Designing a minibinder against molybdopterin-guanine dinucleotide biosynthesis protein B

The target is molybdopterin-guanine dinucleotide biosynthesis protein B, a bacterial protein associated with molybdenum cofactor synthesis. The site considered here includes beta strands together with neighbouring helices and loops.

Target sequence: MEEFSEAQRRLREEAPPGPEAGAAARQPALVAIVGKSDSGKTTLIERLLPELTALGLRVGTVKHDAHDFEIDHPGKDSWRHGQAGAAAYAVASPHRLAYVARLDAELPLTAIARRFFGDCDLVLAEGYKRTAPHRVEVFRCAAGHREPLCQPGEALAVVTDADLPHPHRFALDDAAGLARFLAARLDTLRDY

The binder has 63 residues and starts as: MLTVEEVMDMLNALKRKAEEENPDAEYKASVSDDEEKLTLSLSRKEPDEEEFEVLFLVILIKQ

Here is the predicted structure of the unmutated complex.
Amino acid sequence: MEEFSEAQRRLREEAPPGPEAGAAARQPALVAIVGKSDSGKTTLIERLLPELTALGLRVGTVKHDAHDFEIDHPGKDSWRHGQAGAAAYAVASPHRLAYVARLDAELPLTAIARRFFGDCDLVLAEGYKRTAPHRVEVFRCAAGHREPLCQPGEALAVVTDADLPHPHRFALDDAAGLARFLAARLDTLRDY
Amino acid sequence: MLTVEEVMDMLNALKRKAEEENPDAEYKASVSDDEEKLTLSLSRKEPDEEEFEVLFLVILIKQ
């Protein structure tokens, strides 16, 4: 019945002590899967995740410009509070806890990776074609595109059905090969 | 009101605590970033279950 106040109290009470002063968390490796529309980015990530997990990596994901899951949606009382101008609100149930607040500063991809995925070995981002520090391009000629998104040398690897010149080229169905390639380069991918 | 940094720290701590308390479950952490909002989530699938259940969700609304 006092669900909003209870949710906020649980968030405050369950917060851990802050990280130790002077201890820097090692940031995860970070790579974006980029490509033009309908190139198969999501499909590649879905195939890549189990291969990376099988190699023993803890993997997080970030998706740019995706439509969200509808956990809080139009018509719910809490959603209406947010639309009416509440600065923050919470939705709580026995099995879920959600918190909604306004974003007070821009969070670029690198900050998301460091802050949310600090305990991961690798973060795969879908999108972020202009800002990602390390990119793998998916280029699918069958999708009707004539040219890849990245200029020569901008992508560290390409996944494609086309005969593109690239020192690190993988077939569209070779997620296992790409996973091994990425796993071998984690130190490089942490440099961002 | 909590800052974005405080919310991120709390979510990471809750994630760590959940993984420590139930290490045999599968966990999925994800972020969705669109023009209107940043959505951060942690989901869990117990060993004997078929589907992931969202444990924690944070939505940060962009200006």
């Amino acid at each position: 019945m006092e669900e909003f106040s209870e949710a906020q109290r649980r968030l405050r009470e369950e917060a851990p002590p802050g990280p130790e002063a002077g201890a820097a968390a090692r940031q995860p490796a970070l790579v974006a899967i980029v490509g033009k529309s309908d190139s198969g980015k999501t499909t590649l990530i879905e195939r890549l995740l189990p291969e990376l997990t099988a190699l023993g990596l803890r993997v997080g994901t970030v998706k740019h410009d995706a439509h969200d899951f509808e956990i809080d949606h139009p018509g719910k009382d809490s959603w209406r509070h947010g639309q009416a101008g509440a600065a923050a609100y919470a939705v709580a149930s026995p099995h879920r806890l959600a918190y909604v607040a306004r974003l007070d500063a821009e969070l670029p991809l690198t900050a998301i990776a460091r802050r949310f995925f600090g305990d991961c070995d690798l973060v795969l981002a879908e999108g972020y074609k202009r800002t990602a520090p390390h990119r793998v391009e998916v280029f699918r000629c069958a999708a009707g595109h004539r040219e890849p998104l990245c200029q020569p040398g901008e992508a560290l690897a390409v996944v494609t059905d086309a005969d593109l010149p690239h020192p690190h080229r993988f077939a569209l169905d070779d997620a296992a090969g790409l996973a091994r390639f990425l796993a071998a380069r984690l130190d490089t991918l942490r440099d961002y | 009101m909590l800052t974005v940094e405080e919310v991120m720290d709390m979510l990471n701590a809750l994630k760590r605590k959940a993984e420590e308390e139930n290490p045999d479950a599968e966990y999925k952490a994800s972020v969705s970033d669109d023009e209107e909002k940043l959505t951060l989530s942690l989901s869990r699938k117990e060993p004997d279950e078929e589907e992931f259940e969202v444990l924690f969700l944070v939505i940060l609304i962009k200006q």

Every structure and binding effect described here comes from computation, and none is measured. Each design is compared with the incumbent, the best design so far. The starting design is the first incumbent, and it has no reliably predicted position on the target.

The first design changes F to N at position 56, in the binder's third strand, and is predicted to be neutral. The new amide forms a hydrogen bond to the backbone of target L97, but this brings no clear advantage, and the starting design stays.

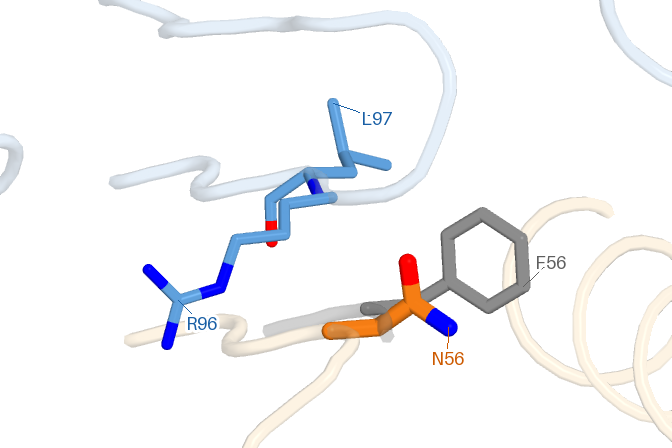
F to N at binder position 56 beside target R96 and L97, with the old side chain gray, the new one orange and target residues blue. The close-ups each come from a single predicted structure, whose polar contacts are dashed; the description keeps to bonds found in a majority of the models.

Changing A to K at position 29, in the first strand, gives a design far superior by the score. Where there was no dependable pose, the lysine now lies against target F116 and F117, hydrogen-bonds to the F116 backbone and forms a salt bridge with D119. Lysine plausibly suits this spot because its hydrocarbon stem can cover aromatic rings while its charged tip reaches polar partners. This design becomes the incumbent.

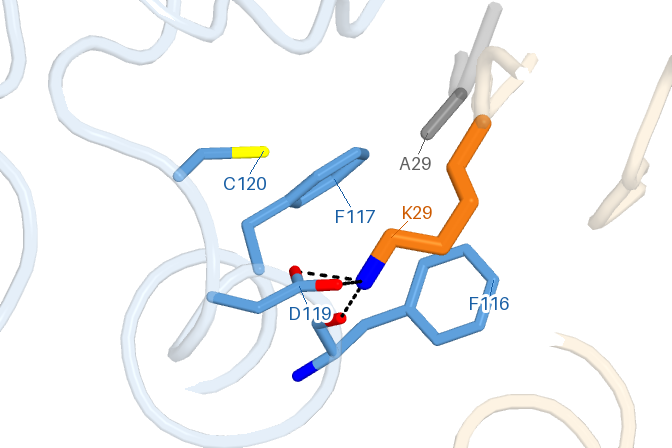
A to K at binder position 29, with target F116, F117, D119 and C120.

L to I at position 57, in the third strand, makes no appreciable difference to the score. Both residues pair through their backbones with target L97 and Y99 and touch A98. Isoleucine adds contact with target I71, while binder K17 loses contact with target E14. Strand pairing uses main-chain atoms, which may explain why the swap is tolerated. The incumbent keeps its leucine.

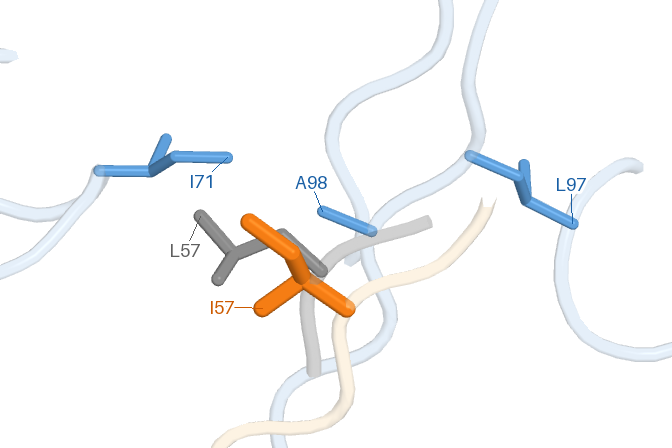
L to I at binder position 57, with target I71, L97 and A98.

Next comes D to L at position 33, in the first strand, which is predicted to be neutral. The aspartate pairs its backbone with target K63 and D65, rests against H64 and Y128, and hydrogen-bonds to Y128. Leucine gives up Y128 but keeps the rest, adding a backbone bond to A66 and contact with E106. The gains and losses seem to balance, and the change is not kept.

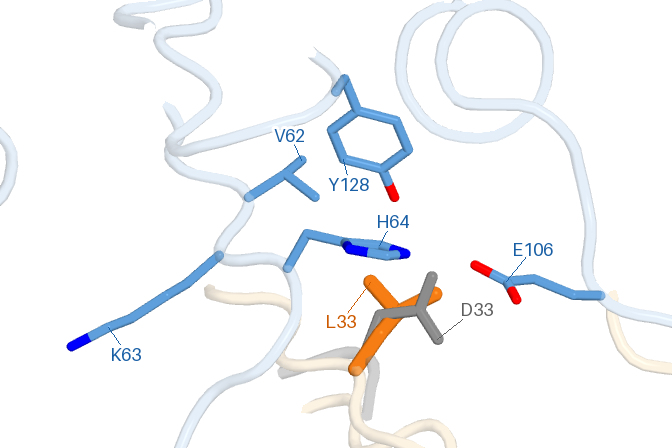
D to L at binder position 33, with target V62, K63, H64, E106 and Y128.

Two changes together, D to S at loop position 34 and F to A at position 56, are predicted to be beneficial. Binder D34 sat against target D65, whereas serine only grazes D65, A66 and D68. Binder F56 leaned on target L97, which alanine hardly reaches. Removing a negative charge beside target aspartates may relieve repulsion, but neither change is tested alone, so the credit cannot be divided. Both enter the incumbent.

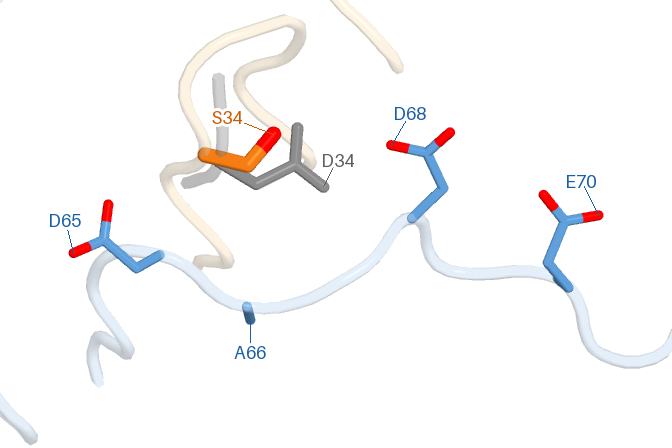
D to S at binder position 34, with target D65, A66, D68 and E70.

A design with L to Q at position 57 is superior by the score. The backbone pairing with target L97 and Y99 persists, and leucine's contact with H73 gives way to hydrogen bonds with the backbone of target F69 and I71. Elsewhere, binder M1 meets target A87, and binder K37 forms a salt bridge with target E70. The likely advantage is that an amide can satisfy exposed loop backbone, which neither leucine nor isoleucine can do with its side chain. Q57 is carried forward.

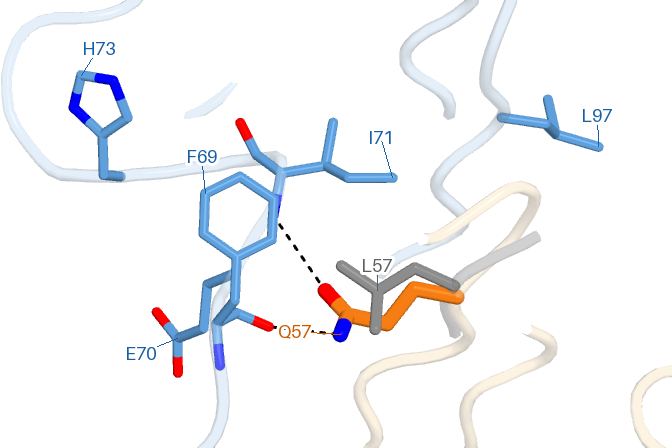
L to Q at binder position 57, with target F69, E70, I71, H73 and L97.

Combining K to I at position 29 with S to G at position 41, in the second strand, is predicted to be strongly deleterious. The binder no longer has a reliable pose. Isoleucine cannot reproduce the lysine's polar bonds to target F116 and D119. Binder S41 only brushed target F116, but glycine may destabilize its strand, so either change could be responsible. The incumbent stands.

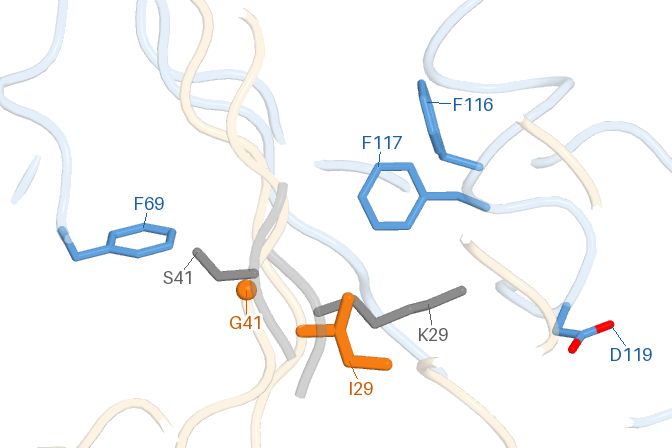
K to I at binder position 29 and S to G at 41, with target F69, F116, F117 and D119.

With K to Y at position 29 and E to K at loop position 35, the design is far inferior by the score and is dropped. Tyrosine retains contact with target F117 but loses F116 and the salt bridge to D119. Position 35 scarcely touches target D65 with either residue. Other contacts shift: binder V4 and L38 reach target F116, while binder L11 and N12 lose it. Losing the lysine's bonds is a plausible cause, although the second change prevents a firm assignment.

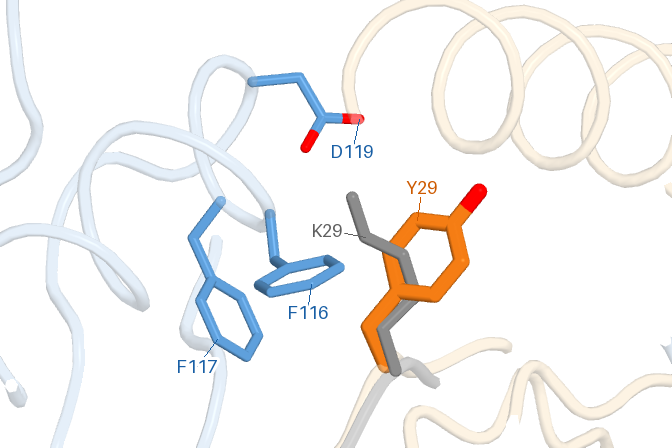
K to Y at binder position 29, with target F116, F117 and D119.

T to I at position 39, in the second strand, leaves the score essentially level. Threonine has no lasting contact with the target, and isoleucine reaches target E70, a charged residue with little to offer a hydrophobic partner. Binder S32 trades a hydrogen bond to target D68 for one to the A66 backbone, and binder K17 gains a salt bridge to target E14. The incumbent is unchanged.

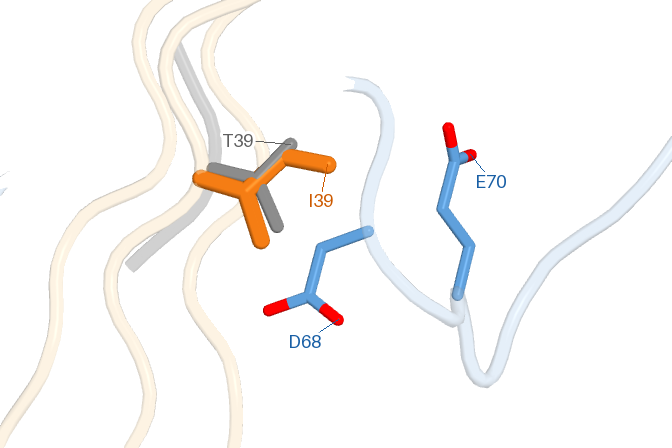
T to I at binder position 39, with target D68 and E70.

In the binder's helix, M to W at position 8 is predicted to be highly deleterious. Methionine lies against target R115 and F116. Tryptophan keeps F116 and bonds to its backbone, but leaves R115. Binder L11 and N12 lose their hold on target F116, and binder L2 loses target Y99. The rigid ring probably displaces the helix, at a cost that a new salt bridge from binder E5 to target R115 does not repay. M8 stays.

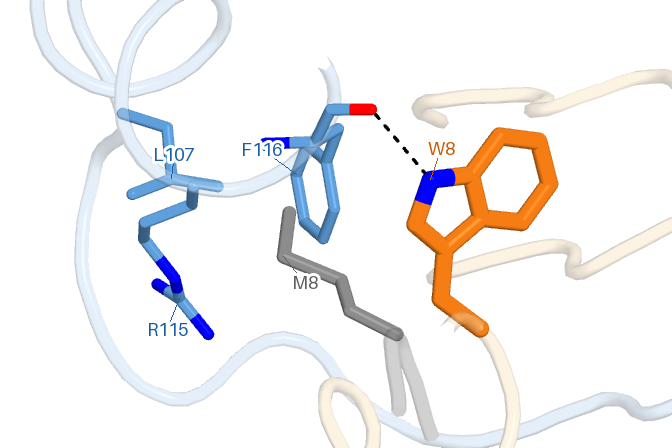
M to W at binder position 8, with target L107, R115 and F116.

L to A at position 38, in the second strand, together with L to Y at position 55, in the third, is far inferior by the score. No dependable pose remains. In the incumbent, binder L38 nestles against target L107 and I112, and binder L55 pairs its backbone with target L97. Alanine may leave a hydrophobic gap, or tyrosine may disturb the strand. Neither is kept.

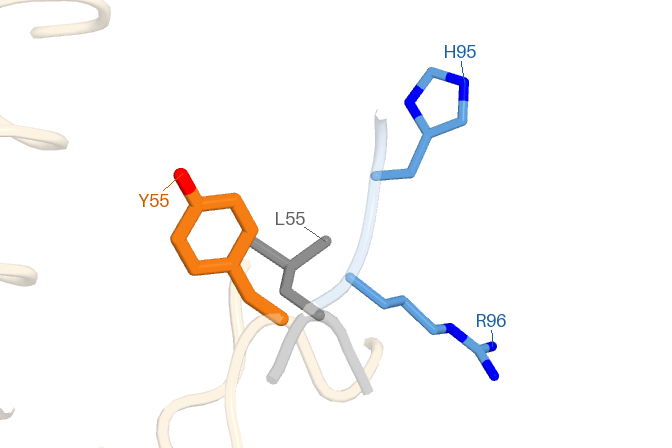
L to Y at binder position 55, with target H95 and R96.

A design carrying V to Y at helix position 4 and S to H at position 34 is predicted to be strongly deleterious, and is set aside. It too has no reliable pose. Binder V4 only lightly touched target L103 and L107, as did binder S34 with target D65 and A66. Both replacements are larger, so crowding is possible, but light contacts alone do not explain so large a loss.

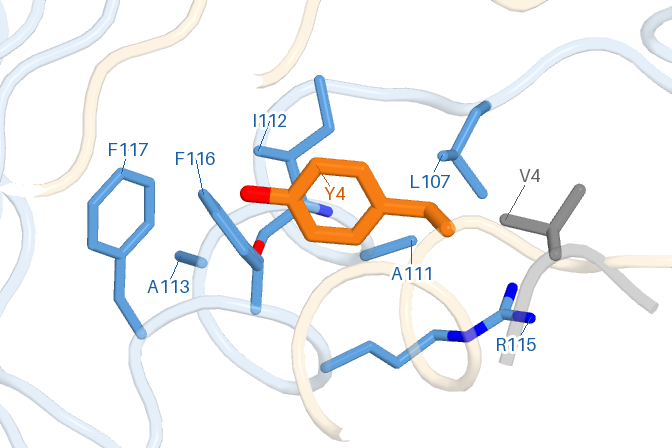
V to Y at binder position 4, laid onto the earlier design's pose, with target L107, A111, I112, A113, R115, F116 and F117.

For L to M at position 60, in the third strand, the predicted effect is neutral. Methionine keeps leucine's contact with target L103 and adds A101. Binder M10 reaches target R12 and A15, while binder M1 leaves target A87. Either hydrophobic side chain appears adequate here, and the incumbent retains L60.

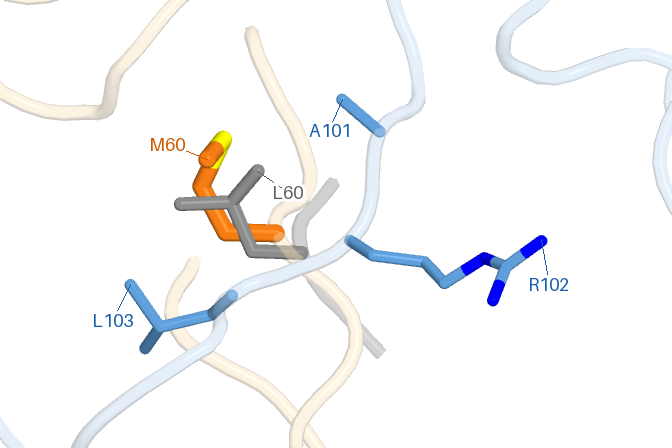
L to M at binder position 60, with target A101, R102 and L103.

V to I at position 31, in the first strand, yields a design far inferior by the score. Both residues pair their backbones with target T61 and K63 and sit among V62, I112, F116 and F117. Some contacts even appear elsewhere, including binder M8 with target I112. The contacts do not account for the result, though the extra carbon may overfill a snug pocket. V31 stays.

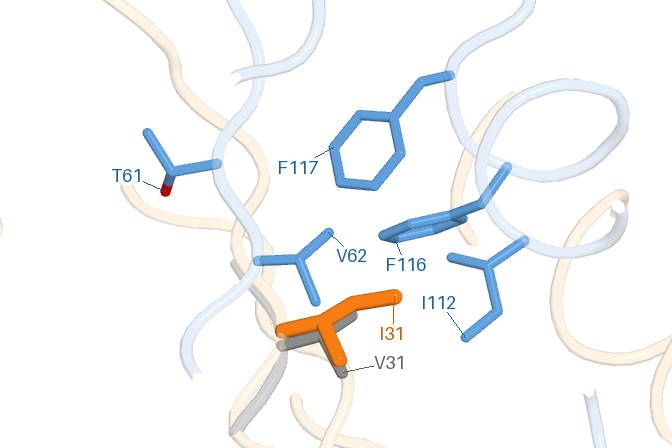
V to I at binder position 31, with target T61, V62, I112, F116 and F117.

V to A at position 58, in the third strand, is predicted to be strongly beneficial. Alanine touches target Y99, as valine did. Around it, binder L60 gains Y99 and binder M8 gains target L107 and I112, while binder I61 loses target V100. The smaller side chain may let strand and helix settle more closely onto the target. This design becomes the incumbent.

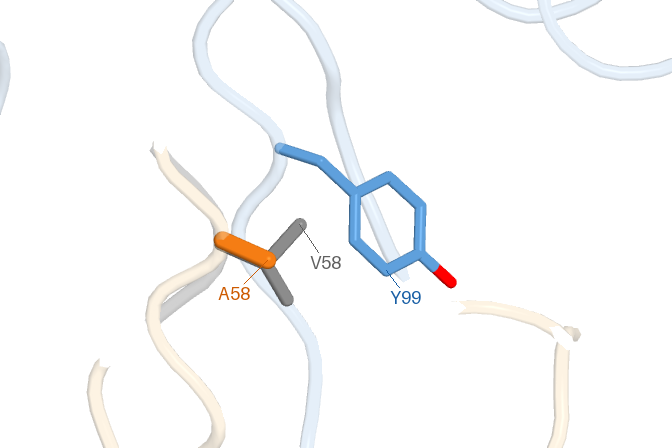
V to A at binder position 58, with target Y99.

The best design overall therefore carries K29, S34, A56, Q57 and A58. It is far superior to the start by the score, and its interface is predicted with confidence.

Its sequence is: MLTVEEVMDMLNALKRKAEEENPDAEYKKSVSDSEEKLTLSLSRKEPDEEEFEVLAQAILIKQ

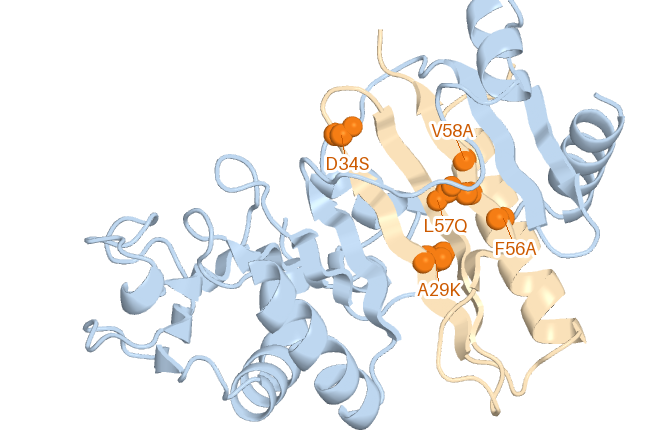
The final complex, with the target pale blue, the binder pale orange and the side chains that differ from the start as orange spheres.

The predictions favor a binder that pairs with target strands in two places. Binder V31 and D33 bond to the backbone of target T61, K63 and D65, while binder positions 55, 57, 59 and 61 follow target L97, Y99, A101 and L103. Between these pairings, the target's hydrophobic patch around I112, F116 and F117 takes nonpolar side chains of modest bulk: valine at binder position 31, flexible methionine at 8, and leucines at 11 and 40.

At the margins, the predictions favor lysine at binder position 29, spanning target F116 and D119, and glutamine at 57, reaching the loop backbone at target I71. Binder position 58 does better with alanine than valine against target Y99, and serine at 34 with alanine at 56 is favored as a pair. Positions 33, 39 and 60 tolerate the substitutions tried. The changes to avoid are added bulk at 8 or 31 and, less certainly because they come with other changes, replacing K29, shrinking L38 or enlarging positions 4, 34 and 55.